Side-chain preferences of a minibinder against undecaprenyl-diphosphate phosphatase

A surface made largely of leucine, methionine and phenylalanine offers a binder plenty of nonpolar area to bury, but few charges or hydrogen bonds to fix its orientation. This is the problem posed by a mostly helical site on undecaprenyl-diphosphate phosphatase from Gammaproteobacteria, approached here with a 68-residue minibinder. All structures are modelled, and all effects on binding are predicted from those models rather than measured.

The target sequence is: MPFLKSIHALDVQTFYWCMARKHRVLITNMSRAISKTADGPLYAVLAMVFWYVGETAWVIIMGAGFTVERLSYLVLKKGFKRNRPADILDNFSSFIIPSDKFSFPSGHTSGAFFMAFLLSEWLPDFQIGWYVWAYHVGLSRIFLGVHFPTDTLMGALLGSSCAMMALTMVGI

The starting binder is: LRAAIAITFFTLVSTIFAALYALQQAEENPSVSDEETHEIFMKYKKIIKSQLKMLIELLEEYKEEKAQ

Predicted starting complex, target first:
Amino acid sequence: MPFLKSIHALDVQTFYWCMARKHRVLITNMSRAISKTADGPLYAVLAMVFWYVGETAWVIIMGAGFTVERLSYLVLKKGFKRNRPADILDNFSSFIIPSDKFSFPSGHTSGAFFMAFLLSEWLPDFQIGWYVWAYHVGLSRIFLGVHFPTDTLMGALLGSSCAMMALTMVGI
Amino acid sequence: LRAAIAITFFTLVSTIFAALYALQQAEENPSVSDEETHEIFMKYKKIIKSQLKMLIELLEEYKEEKAQ
């Protein structure tokens, strides 16, 4: 079995397991709430706080790093063109309307891991908390029915690598 | 050293995406045999292993530097 087809089969199997959980309403509501924290407004608020308190380097890191991450994300989405679970699977509808057409990689997961990496550098005492948050953002996208597990894994790698590069380029 | 780690990590992730893309194109192209697709897989596997080894070595050097 070709490598990518094997990965896809495992993604579908894991996705169905996630959809079959007993407490659907609770999981969906929690996932909506968690996913909303990664929609962008909180990141914008954080950037404004950095600007207000004079942490201009962090504003630049967020701006430049997110620009690279968002452009990479868009190029990858258009290059891979992976269909979302609702587009492939019979009799399935996602619990939210996704922001764009393609599944791979997960943009919410990428942004969350980008932020978790930056926040772990800025406030390292809460490092575990930032990554627990980012992890649950990734899971929320799967439970909301908009992403496969590998979408979120590769999103995490994309976001983390962009964050580390941005930090290094600014010299923090 | 920190810059080398960042560049190596970014390059590793970029190579993984490139490998996935190359494999997707090969599997979608009926003119590409299963053997040719396997050769592409093995080529990228070798490159990724080398990049990961380099990243691990750089992280070990960084840890030693911090311990001083």
């Amino acid at each position: 079995m070709p490598f990518l087809k094997s990965i896809h089969a495992l993604d579908v199997q894991t996705f169905y397991w996630c959809m079959a959980r007993k407490h659907r309403v609770l999981i969906t509501n929690m996932s909506r709430a968690i996913s909303k924290t990664a929609d962008g407004p909180l990141y914008a608020v954080l950037a404004m706080v950095f600007w207000y308190v004079g942490e201009t380097a962090w504003v630049i890191i967020m701006g430049a790093g997110f620009t690279v991450e968002r452009l990479s994300y868009l190029v990858l989405k258009k290059g891979f063109k992976r269909n979302r679970p609702a587009d492939i699977l019979d009799n399935f509808s996602s619990f939210i309307i996704p922001s764009d057409k393609f599944s791979f990689p997960s943009g919410h997961t990428s942004g969350a891991f980008f932020m978790a990496f930056l926040l772990s550098e800025w406030l390292p005492d809460f490092q575990i908390g930032w990554y627990v948050w980012a992890y649950h953002v990734g899971l929320s996208r799967i439970f909301l029915g908009v992403h496969f597990p590998t979408d979120t894994l590769m999103g995490a790698l994309l976001g983390s690598s962009c964050a580390m590069m941005a930090l290094t380029m600014v010299g923090i | 050293l920190r810059a080398a780690i960042a560049i190596t990590f970014f390059t590793l992730v970029s190579t993984i995406f490139a490998a996935l893309y190359a494999l997707q194109q090969a599997e979608e192209n009926p003119s590409v045999s299963d053997e040719e697709t396997h050769e592409i897989f093995m080529k990228y596997k070798k490159i990724i292993k080398s990049q990961l080894k380099m990243l691990i070595e750089l992280l070990e050097e960084y840890k030693e530097e911090k311990a001083q």

The binder's first helix supplies nearly all of the interface. At one end, binder R2 forms a salt bridge with target E121. The middle lies along the target helix that carries M154 to T168 and also covers target F80. The far end, helped by F41 of the binder's second helix, meets target F3 and L4. Each round makes one or two swaps in the current lead, initially the starting binder, and only swaps that improve on it are carried forward.

Round 1 swaps A to L at position 4 and E to K at position 28, two first-helix sites without lasting target contact. The pair is predicted to be neutral. Neither new residue engages the target, although the binder is modelled in a different placement.

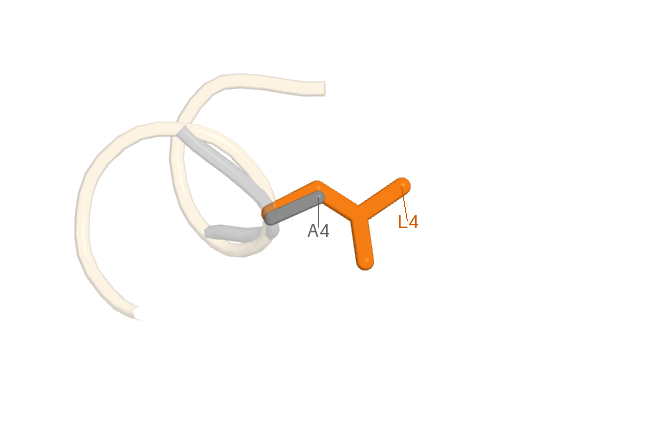
A to L at position 4, with the old binder overlaid on the new placement and no target residue near enough to draw; close-ups show old side chains in gray, new ones in orange and target residues in blue. In every panel, a dashed line is a polar contact in that particular model; the text counts only contacts that most of the models share.

Round 2 swaps N to D at position 29, in the loop, and K to A at position 45, in the second helix. Neither original residue holds on to the target. The variant is expected to reduce affinity greatly. It cannot be placed reliably on the target, so contacts offer no explanation.

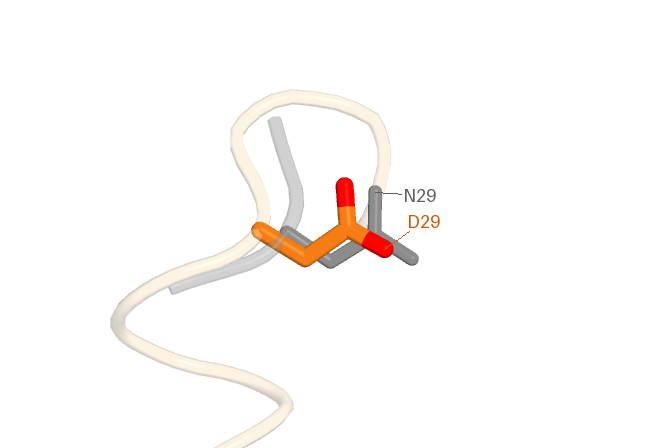
N to D at position 29, with the variant overlaid on the earlier placement and no target residue in range.

In round 3, the swap is L to M at position 23, where the leucine rests against target L4. The change is predicted to be neutral. Methionine keeps that contact and also reaches target F3, suggesting that a flexible nonpolar chain serves about as well as leucine.

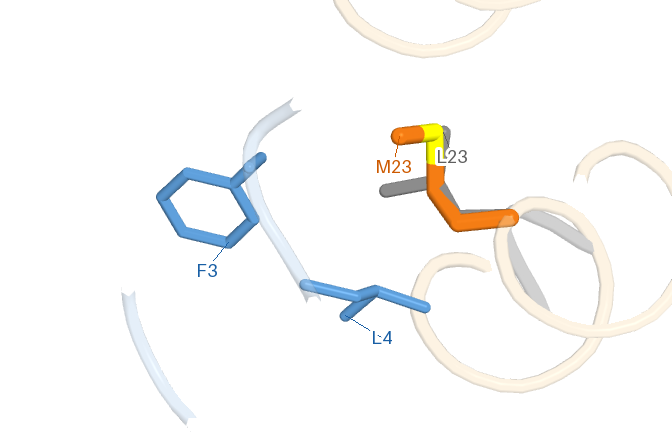
L to M at position 23, beside target F3 and L4.

Round 4 swaps E to V at position 27, a helical turn further along, where glutamate also lies against target L4. This is predicted to be deleterious. Valine touches target M1 instead, and its short, branched side chain may be unable to fill the glutamate's place.

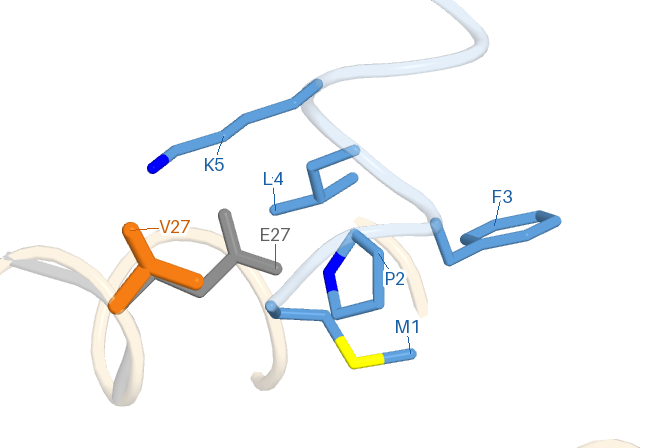
E to V at position 27, with target residues M1 through K5.

Round 5 swaps A to M at position 6, where alanine sits against target M164 and T168. The swap is expected to reduce affinity. The binder shifts, and the methionine meets target L46, W122, L123, F126 and W130. The original fit probably leaves too little room for a long side chain.

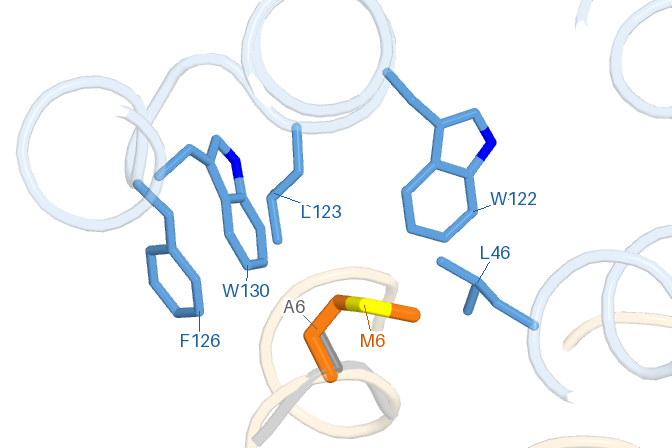
A to M at position 6, with the old binder overlaid on the new placement near target L46, W122, L123, F126 and W130.

Round 6 swaps D to E at position 34, a second-helix site with no persistent target contact. It is predicted to be beneficial, and the variant becomes the current lead. Glutamate keeps the charge and adds a methylene group, just grazing target P2. The extra reach may help, as may glutamate's greater preference for helices.

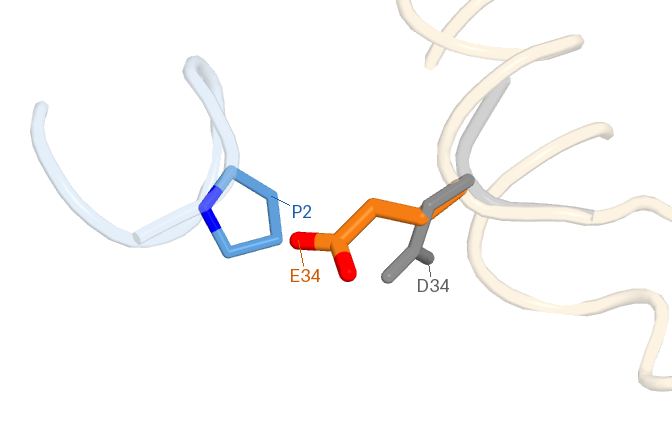
D to E at position 34, near target P2.

Round 7 swaps K to A at position 63, where the second-helix lysine stays clear of the target. This is expected to enhance affinity, and A63 joins E34 in the current lead. Alanine makes no contact either, while binder F9 loses touch with target M164. The contacts do not explain the gain, though alanine may steady the helix.

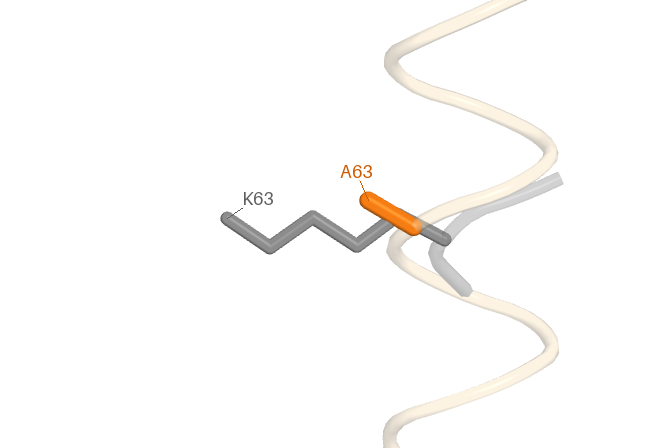
K to A at position 63, with no target residue near enough to draw.

In round 8, the swap is L to F at position 23, again replacing the leucine beside target L4. It is predicted to be deleterious. The ring touches target F3 and L4, binder E27 gains a hydrogen bond to the target F3 backbone, and binder F9 regains target M164. Added contacts thus need not help, and a rigid ring may fit here less comfortably than leucine or methionine.

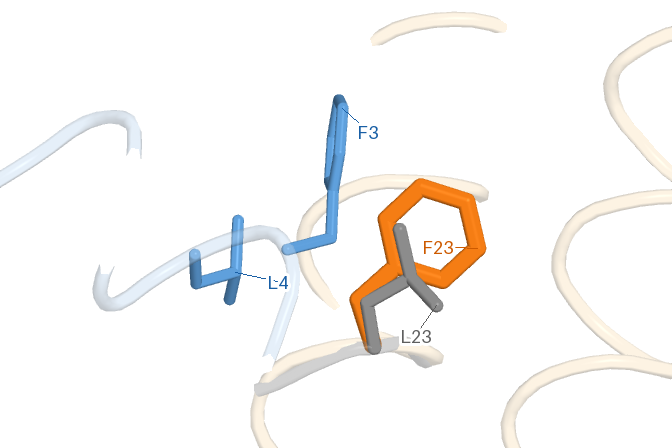
L to F at position 23, beside target F3 and L4.

Round 9 swaps F to L at position 10, where the ring lies over target S161 and M165. The change is expected to reduce affinity. Leucine retains both partners, but binder I5 parts from target M164. A broad aromatic face plausibly covers the methionine better than a smaller aliphatic group does.

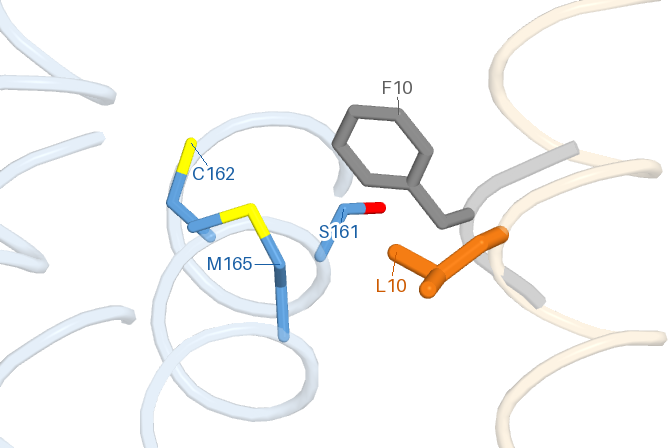
F to L at position 10, with target S161, C162 and M165.

Round 10 swaps E to R at position 27 and F to E at position 41. In the current lead, binder E27 touches target P2 and L4 and hydrogen-bonds to the L4 backbone, while binder F41 meets target F3. The pair is predicted to be strongly deleterious. The binder moves, and neither new residue keeps a target contact. Losing a hydrogen-bond acceptor and putting a charge beside a nonpolar ring could both contribute.

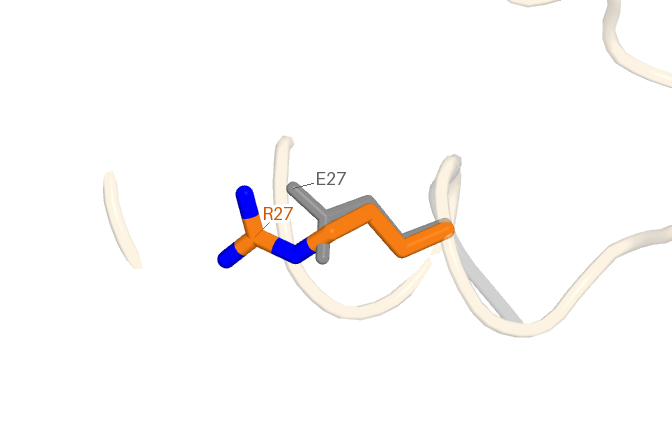
E to R at position 27, with the old binder overlaid on the new placement and no target residue in range.

Round 11 swaps E to W at position 27, replacing the same glutamate beside target P2 and L4. This is expected to reduce affinity. Tryptophan leans on target K5 instead, and the backbone hydrogen bond disappears. As with valine, a largely nonpolar group seems a poor substitute for the carboxylate.

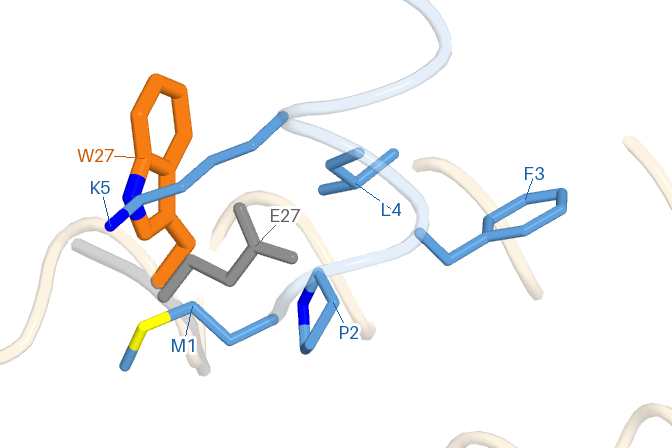
E to W at position 27, with target residues M1 through K5.

Round 12 swaps R to V at position 2 and E to H at position 27. The arginine pairs with target E121, and the glutamate meets target P2 and L4. Together the swaps are predicted to be highly deleterious, and no dependable model of the complex emerges. Removing polar anchors from both ends of the helix may be responsible, but their shares cannot be separated.

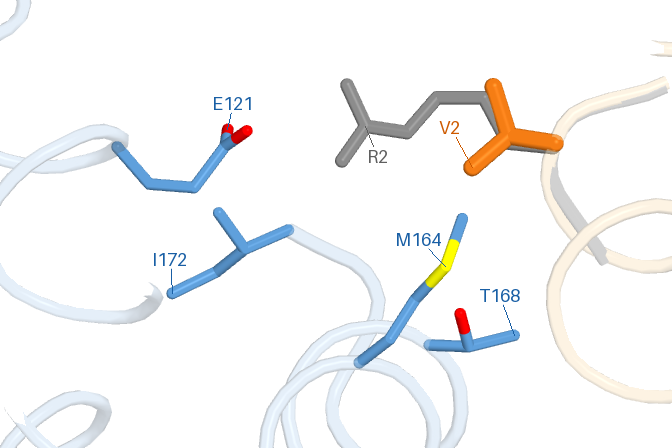
R to V at position 2, with the variant overlaid on the earlier placement near target E121, M164, T168 and I172.

Round 13 combines F to W at position 9, which lies over target S160 and S161, with E to R at position 27, next to target P2 and L4. The combination is expected to reduce affinity sharply. Tryptophan contacts target L157, S161 and M164 and hydrogen-bonds to S161, while arginine touches target L4 without the backbone bond. Binder R2 loses its salt bridge, and binder I5 and F10 lose target M164 and S161, respectively. Either swap may have nudged the helix out of position.

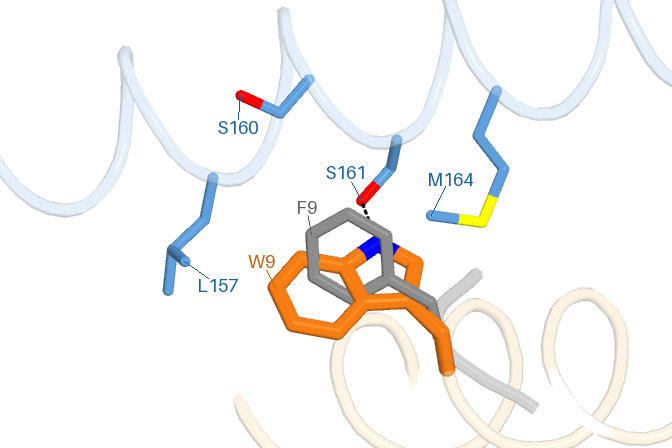
F to W at position 9, with target L157, S160, S161 and M164.

Round 14 swaps I to L at position 5 and Q to F at position 24. The isoleucine touches target M164, and the glutamine lies against target F80 and hydrogen-bonds to its backbone. The result is predicted to be strongly deleterious. Leucine keeps the M164 contact, but phenylalanine only brushes target L4, G79 and F80, and binder F17 separates from F80. The ring's inability to replace the hydrogen bond is a likely cause.

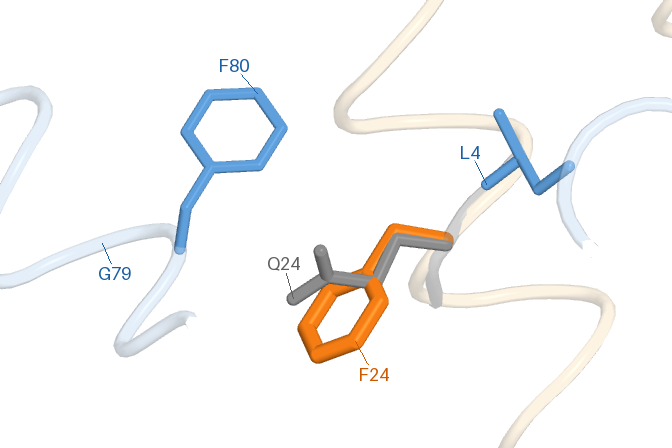
Q to F at position 24, near target L4, G79 and F80.

Round 15 swaps R to K at position 2 and I to L at position 5, the partners of target E121 and M164. This pair is predicted to be neutral. Lysine preserves the salt bridge and adds a hydrogen bond to the target I172 backbone, while leucine still meets M164. Tolerance of leucine here points to position 24 as the main liability in round 14.

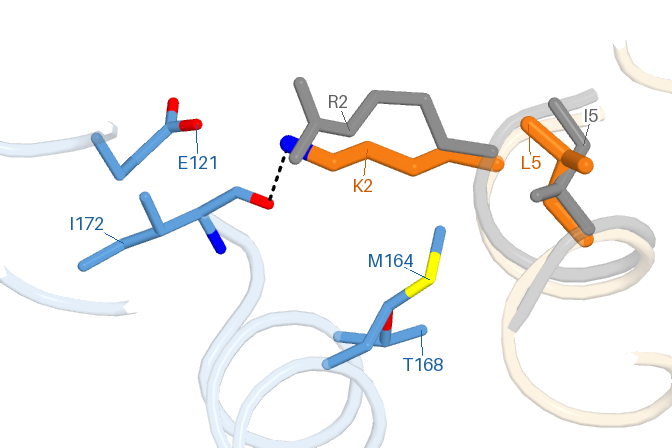
R to K at position 2 and I to L at position 5, with target E121, M164, T168 and I172.

Round 16 pairs R to K at position 2, opposite target E121, with F to A at position 9, over target S160 and S161. It is expected to leave affinity about unchanged. Lysine now only skims target E121, T168 and I172. Alanine meets target M164, which binder I5 releases, and binder I7 settles against target M165. The ring at position 9 appears dispensable, perhaps because nearby packing adjusts.

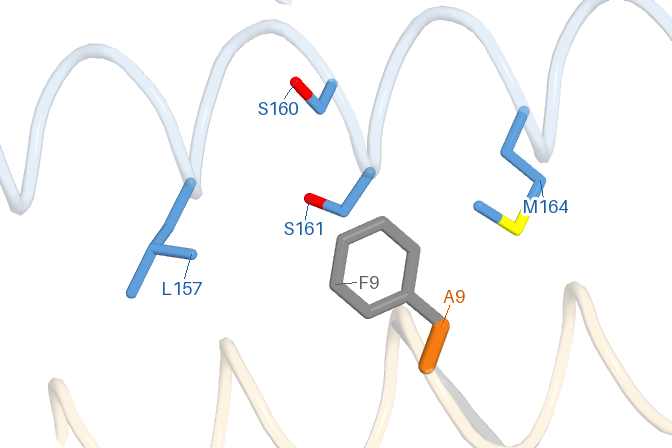
F to A at position 9, with target L157, S160, S161 and M164.

Round 17 swaps I to T at position 7, which grazes target M165, and K to L at position 66, a second-helix site without target contact. The pair is predicted to be beneficial, and both swaps are kept. Threonine still only grazes M165 and leucine stays off the target, so the contacts neither explain the gain nor assign it to one swap.

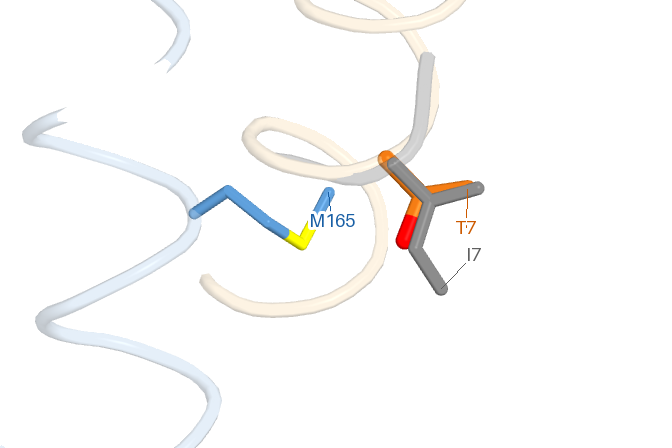
I to T at position 7, near target M165.

The best design overall carries T7, E34, A63 and L66. Together these are expected to enhance affinity greatly over the start, with a confidently modelled interface whose contacts are largely unchanged.

Its sequence is: LRAAIATTFFTLVSTIFAALYALQQAEENPSVSEEETHEIFMKYKKIIKSQLKMLIELLEEYAEELAQ

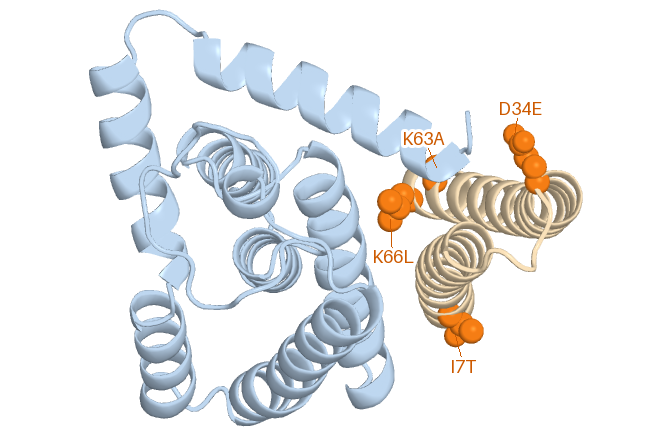
The whole final complex, with the target in pale blue, the binder in pale orange and side chains that differ from the start as orange spheres.

For this target, the predictions favor a nonpolar helical face with polar anchors at its ends. Binder V13, I16, F17, L20 and Y21 cover the patch around target F80, M154 and L157, although none is varied here. Position 6 is favored small, position 10 aromatic, and position 23 leucine or methionine, while position 5 appears to accept leucine and position 9 alanine. Binder F41 supplies a nonpolar partner for target F3. The favored anchors are arginine or lysine at position 2 for target E121, glutamine at 24 for the target F80 backbone, and glutamate at 27 beside target L4, though the evidence for positions 2, 24 and 41 comes only from paired swaps. The predictions argue against bulk at position 6, rings at 23 or 24, and every tested replacement of E27. They favor preserving this face and making changes at its margins or away from the target.